# A minibinder against a bacterial thioredoxin

A loop tryptophan, just ahead of a pair of cysteines, is the most distinctive residue at this site on a bacterial thiol reductase thioredoxin. Around it lie several arginines, two aspartates and a helix bearing nonpolar side chains.

Target sequence: MPYDFGAKFDSGLTYTAFLDRHATPEQRRRWDDTFAAMELSAEQTSLLESFTREMKVVVLAGAWCGDCINQCPAFERFAKATDKIQVRYFDRDADADVAAELHTCGAARVPCVVFLSEDGQFCGRYGDRTLSKYRKMMSNIGGAACPTGLLTAEDERNSVVQEWLNEFERIHAMLRTSSRLRQKHGD

Starting binder, 67 residues: NDKEDEREALSIALDIEKIEAGGGPSGADIEALMKKYNLTEAEVNEAFDYPGPALLRKALEILRRRR

In silico complex, binder last:
Amino acid sequence: MPYDFGAKFDSGLTYTAFLDRHATPEQRRRWDDTFAAMELSAEQTSLLESFTREMKVVVLAGAWCGDCINQCPAFERFAKATDKIQVRYFDRDADADVAAELHTCGAARVPCVVFLSEDGQFCGRYGDRTLSKYRKMMSNIGGAACPTGLLTAEDERNSVVQEWLNEFERIHAMLRTSSRLRQKHGD
Amino acid sequence: NDKEDEREALSIALDIEKIEAGGGPSGADIEALMKKYNLTEAEVNEAFDYPGPALLRKALEILRRRR
């Protein structure tokens, strides 16, 4: 039987509780700084406010992890913009059962995000990095083979936020157009 | 000196490659690297962004920033 992330969801920590339990003061500061730097645009906020179908989001993370520091604060921005997104965090080191189920390219790489319907059904996963981050990493392997204009400090953060928002939008659209869920909601 | 930096950069690269081969770092791995090499968490995380030969070059660059 597939792993039941829906059953696991309720035992996960909120963003604040996760950082309270697992982050050092310096790690917490870095997460807070990133969150502060990720103010959503009016367009991004309007999209999130238009969400009508609830989603449950499981995140496998590490407070120590640079990729988590650079990406997970966006999820909190999204969750604060709408009551339709509920996010719960699991620690890669402490939550071995979740970590065993969430491998990316052969390892429990973080962050790893699982999207669930309101009733806990698997809808998709994404992680450990956005395409823009991987493009930057690819350019590091090949030297200057990739155009440097694909990634800048400003473009990188904005790209990360927008790329993750695209994933959340895709899942919401899946949930809103699902025949099963439309029948459940009568819409 | 340059030779000491090159030896230390190789040691960093070998430690990181071993960690990556074992499935990537834990929080304890990051802390151990910080302590062993007197690096910040940001510097250690930066090094993990560089695969293969790029890792050795990046590790050397990080060490030379401190000079």

All structures and outcomes here were computed by a predictive model, and real binding may differ.

At the start, the binder's P25, I30 and E41 surrounded that tryptophan, the target's W64. Binder residues 23 to 27 made backbone hydrogen bonds to the target's R92 and D93, while the binder's Y50 and P51 rested on the target's N140 and I141. Each mutant was made from the best design so far and replaced it only by ranking higher.

## 1. E20D+E41W

The binder's E20 formed a salt bridge with the target's R109. Its E41 lay against the target's W64, hydrogen-bonded to Q27 and paired with R30. The mutant ranked about level with the start and was set aside.

D20 kept the salt bridge, and W41 packed against the target's R30, W64, G66 and I69. The added packing may have been offset by the loss of E41's salt bridge and several neighbouring contacts.

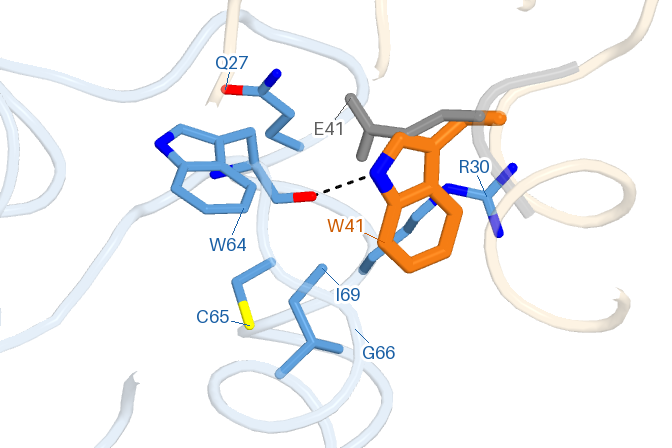
E41W beside the target's Q27, R30, W64 and I69, with the old side chain gray, the new one orange and target residues blue. These views use one predicted model apiece and draw its polar contacts as dashes; the description keeps to bonds found in a majority of the models.

## 2. P51Q

P51, in a binder loop, rested on the target's I141. With glutamine there, predicted affinity was much higher, and this became the best design so far.

Q51 only grazed the target's N140 and I141, so its own contacts did not explain the gain. Elsewhere, the binder's N45 gained a hydrogen bond to the target's R30 and its R57 reached G143, although some backbone hydrogen bonds disappeared. Removing the rigid proline may have let the binder settle differently.

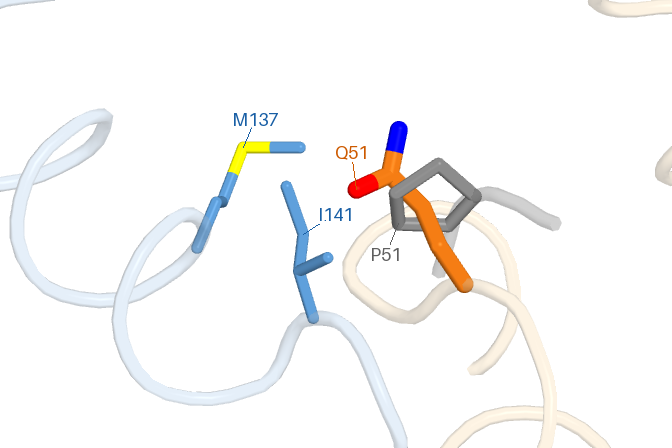
P51Q with the target's M137 and I141.

## 3. E41D

From the binder's third helix, E41 reached the target's Q27, R30 and W64. Shortening it by one carbon gave what was expected to be a much weaker binder.

D41 still paired with the target's R30, but it lost Q27 and W64 and sat near the negative E26. Lost packing and charge repulsion probably both counted in this setting.

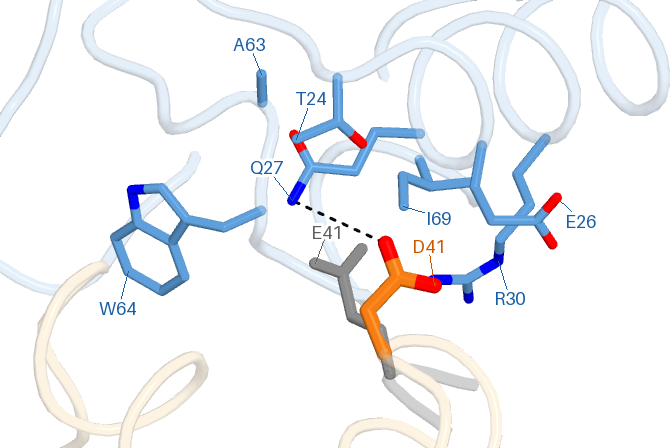
E41D among the target's E26, Q27, R30 and W64.

## 4. E20V

This mutation replaced the glutamate in the binder's first helix that paired with the target's R109. The mutant ranked far lower.

The model could not place it reliably on the target. Valine cannot form a salt bridge, which suggests that the charge pair helped to position the binder.

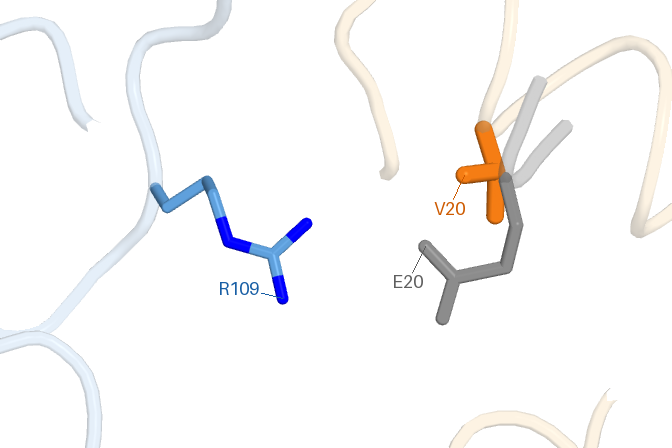
E20V next to the target's R109.

## 5. E41D+A42E

Alongside the binder's E41, with its contacts to the target's Q27, R30 and W64, A42 just brushed R30. Predicted affinity was far lower for the double mutant.

E42 packed against the target's R30, but both new carboxylates lay near its E26, where repulsion was likely. The extra acid did not rescue E41D.

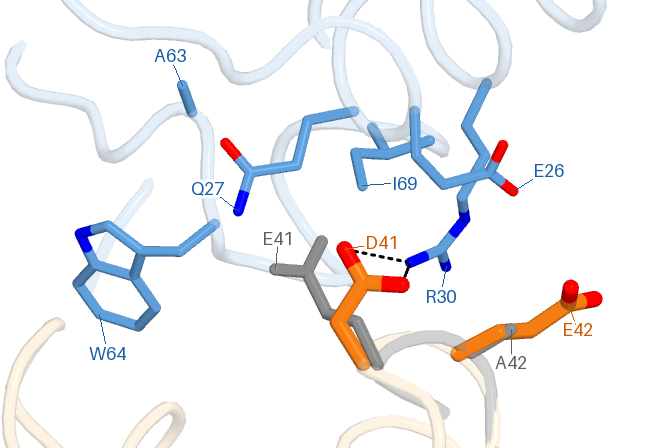
E41D+A42E near the target's E26, Q27, R30 and W64.

## 6. E20D+E41T

The binder's E20 and E41 held salt bridges to the target's R109 and R30, respectively. Changing both left the mutant ranked far below the best design so far.

No dependable binding arrangement emerged. D20 had kept its salt bridge in mutant 1, so the short, uncharged threonine was the likelier cause, though it was not tested alone.

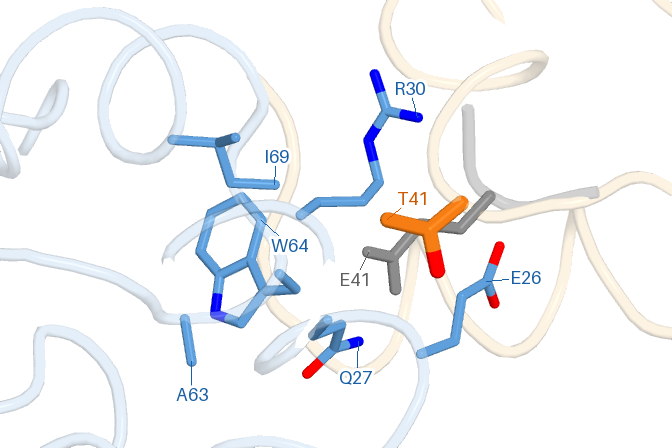
E41T with the target's Q27, R30 and W64.

## 7. G27Q+N45Q

The binder's G27 made a backbone hydrogen bond to the target's D93. Its N45 lay on the target's G66 and hydrogen-bonded to R30 and the W64 backbone. This mutant was expected to be a far weaker binder.

Its position on the target was uncertain. Both mutations added bulk where the chains came close, so either could have disturbed the fit.

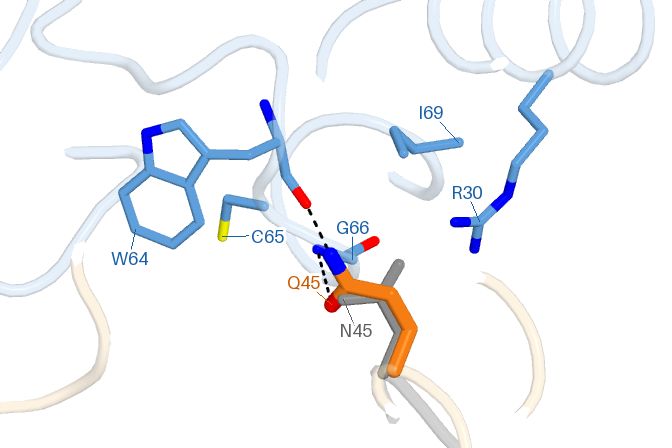
N45Q beside the target's R30, W64 and G66.

## 8. P25A+N45Q

The binder's P25 packed against the target's W64, while N45 bonded to that residue's backbone and to R30. The pair of mutations ranked much lower.

Again the model found no convincing complex. Alanine offers a tryptophan less surface than proline does, and glutamine may overshoot asparagine's partners. Both N45Q mutants fared poorly, but neither isolated that mutation.

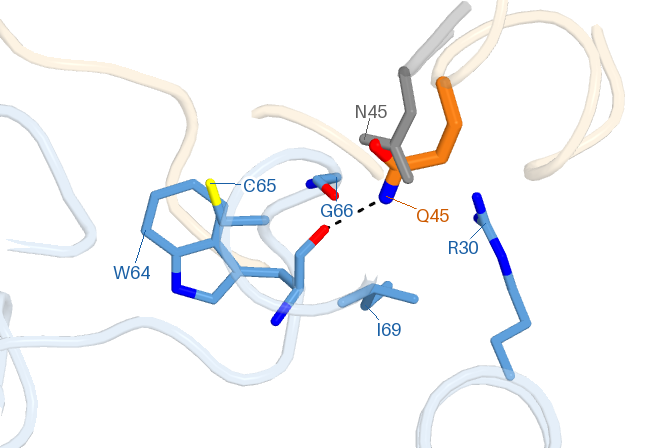
N45Q facing the target's W64, C65 and G66.

## 9. D49N

The binder's D49 packed against and paired with the target's K133, but it also sat near the negative D67. With the neutral amide in its place, predicted affinity was much lower.

N49 kept a hydrogen bond to the target's K133, while the binder's N45 lost its bond to R30. The salt bridge was apparently worth more than relief from the nearby like charge.

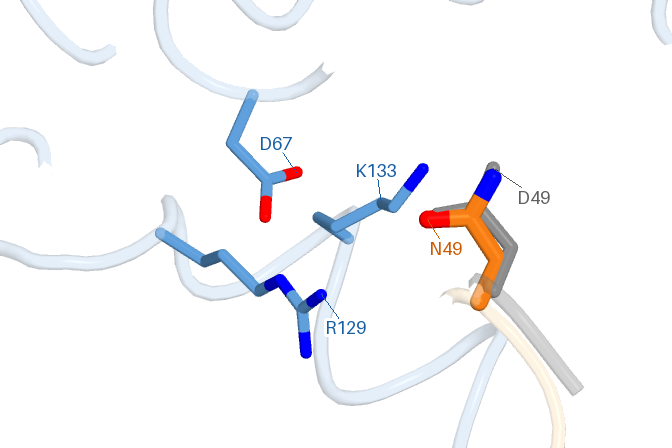
D49N with the target's D67, R129 and K133.

## 10. I30H+E41D

I30, in the binder's second helix, lay against the target's W64, and E41 contacted the target's Q27, R30 and W64. The mutant ranked higher, and both mutations were carried forward.

H30 also packed on the target's W64. D41 touched and hydrogen-bonded to Q27, without the close approach to E26 seen earlier. Because E41D alone had ranked far lower on the same background, I30H made the difference. Perhaps its flat ring seated the tryptophan in a way that suited the shorter acid.

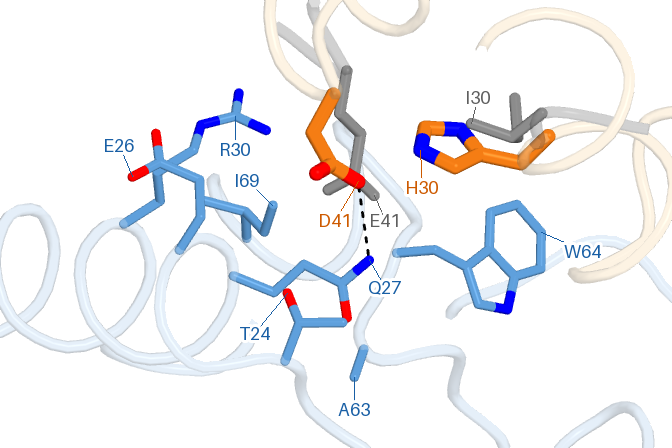
I30H+E41D with the target's E26, Q27, R30 and W64.

## 11. D49K+Q51E

The binder's D49 paired with the target's K133, and Q51 now rested on I141. A much weaker binder was expected from this combination.

It could not be placed with confidence. Lysine would face another positive charge, and glutamate would put a charge beside a nonpolar side chain, so either could have been responsible.

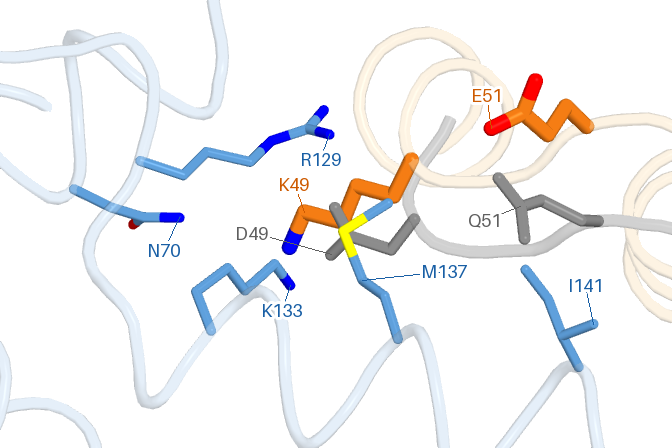
D49K+Q51E near the target's R129, K133, M137 and I141.

## 12. G27P

The backbone of the binder's G27 hydrogen-bonded to the target's D93. Proline at this position ranked far lower.

P27 packed against the target's W64 and D93, but the hydrogen bond was gone, as was the binder's H30 contact with W64. Proline has no backbone NH to donate, and its ring may have crowded out the histidine.

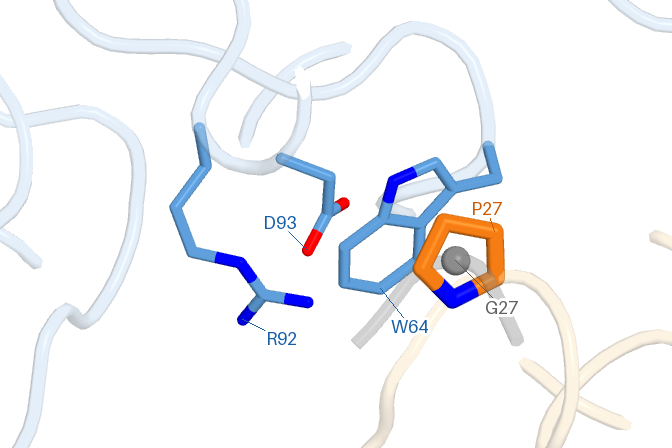
G27P beside the target's W64, R92 and D93.

## 13. G27A+D49I

These mutations altered the binder's G27, bonded to the target's D93, and its D49, paired with K133. Predicted affinity fell far below that of the best design so far.

The model gave no trustworthy placement. Losing the charge at 49 had already been costly in mutant 9, so the effect of alanine remained unknown.

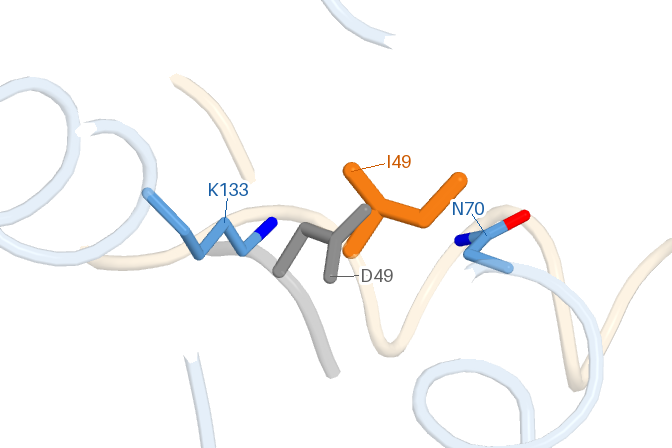
D49I with the target's N70 and K133.

## 14. D41H+A42Y

The binder's D41 hydrogen-bonded to the target's Q27, while A42 scarcely reached R30. With two rings in their place, the mutant ranked much lower.

Both packed against the target's E26 and R30. H41 hydrogen-bonded to R30 instead of Q27, and the binder's G23 lost a backbone bond to R109. The added bulk may have shifted the binder, outweighing the new packing.

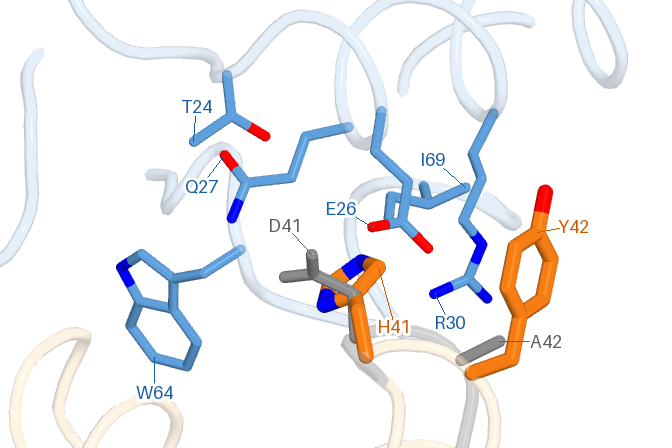
D41H+A42Y against the target's E26, Q27 and R30.

## 15. F48E+Q51V

The binder's F48 made only glancing contact with the target's R129, and Q51 lay on I141. This mutant was expected to be a stronger binder and became the best design so far.

V51 packed on the target's I141, a natural nonpolar match, while E48 stayed at the fringe near R129 and M137. The binder's D49 gained packing against K133, and its G23 switched its backbone bond from R109 to R92. An acid might suit this positive neighbourhood, but neither mutation could be credited separately.

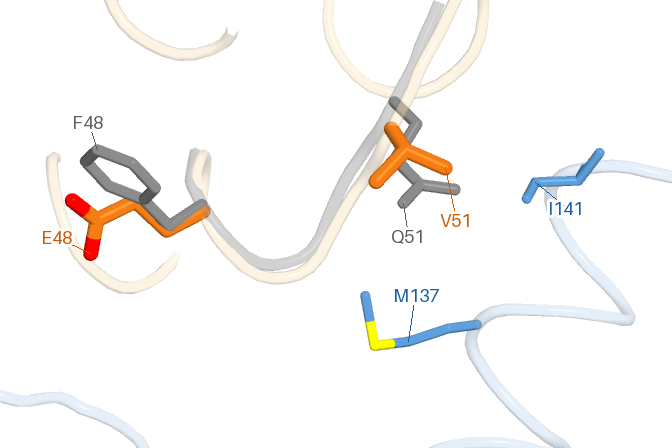
F48E+Q51V with the target's M137 and I141.

## 16. A54G+R57Q

A54 and R57, in the binder's fourth helix, both lay at the edge of the target's N140. Predicted affinity was essentially unchanged, and the mutations were not kept.

G54 made a backbone-to-backbone hydrogen bond with the target's I141, and Q57 only skimmed G143. Any benefit may have been cancelled by glycine's tendency to loosen a helix.

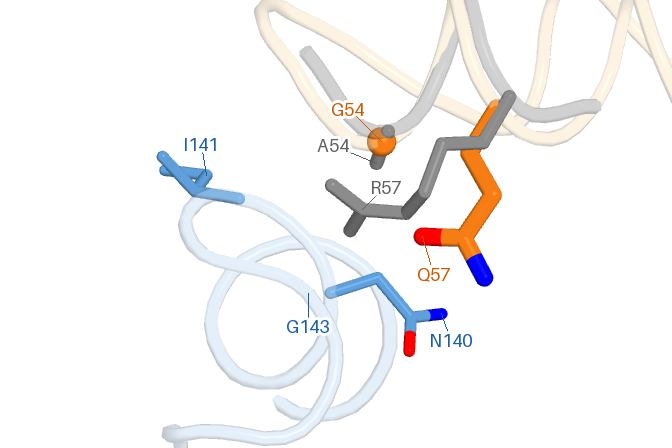
A54G+R57Q near the target's N140, I141 and G143.

## 17. S26W+A54I

The binder's S26 lightly touched the target's W64, R92 and D93, and A54 was just within reach of N140. Enlarging both gave a far lower rank.

The binder's W26 packed against the target's R92 and D93, and I54 against N140, while D49 lost its packing on K133. The new contacts did not explain the drop, though the bulk may have strained the fit.

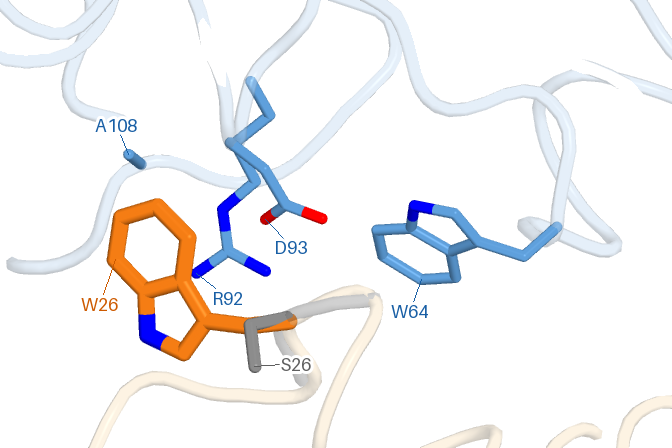
S26W with the target's W64, R92, D93 and A108.

## 18. D41E+A42Q

The binder's D41 touched and hydrogen-bonded to the target's Q27, and A42 had little contact with R30. The mutant ranked lower and was not kept.

E41 regained the target's W64 and the R30 salt bridge, Q42 packed on R30, and the binder's H30 bonded to the W64 backbone. These richer contacts did not account for the result, and the two mutations were not separated.

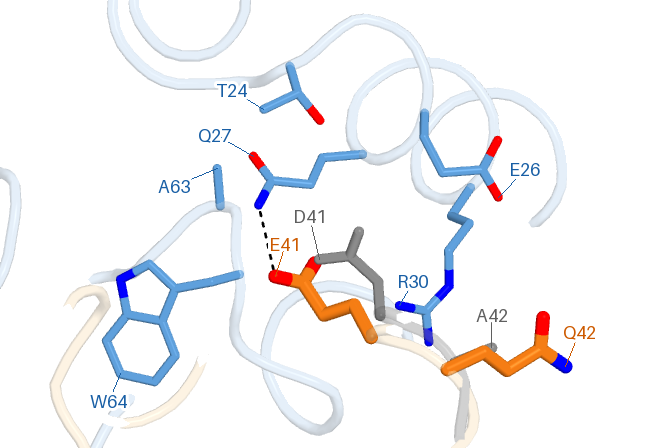
D41E+A42Q among the target's Q27, R30 and W64.

## What this target wants from a binder

The best design overall was mutant 15, which ranked far higher than the start and had a confidently predicted interface. It carried I30H, E41D, F48E and P51V, the last by way of glutamine.

Final binder: NDKEDEREALSIALDIEKIEAGGGPSGADHEALMKKYNLTDAEVNEAEDYVGPALLRKALEILRRRR

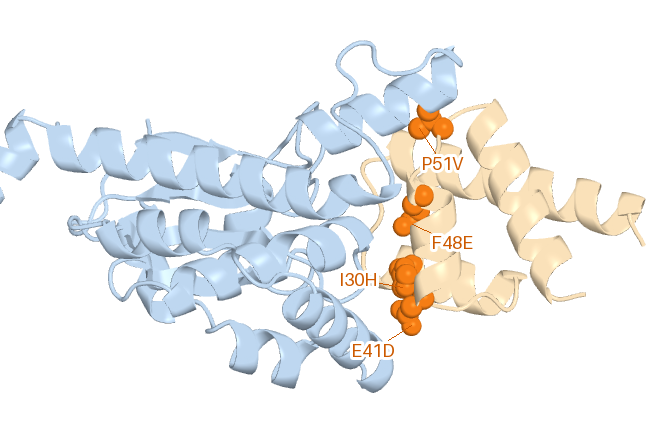
The final complex, with the target pale blue, the binder pale orange and side chains that differ from the start as orange spheres.

The predictions favored surrounding the target's W64 with the binder's P25 and H30, with N45 bonding to its backbone and to the target's R30. They favored acids at binder positions 20 and 49, facing the target's R109 and K133, and glycine at 27, whose backbone bonded to D93. At binder position 41, aspartate against the target's Q27 did well only with H30 present. At 51, glutamine ranked well above proline, and valine against the target's I141 did better still when accompanied by E48.

The predictions argued against removing either of the acids at 20 and 49, or placing proline at 27. Every mutant that enlarged binder residue 26, 42 or 45 also ranked lower, although each carried a second mutation. Extra contacts alone were a poor guide to predicted affinity.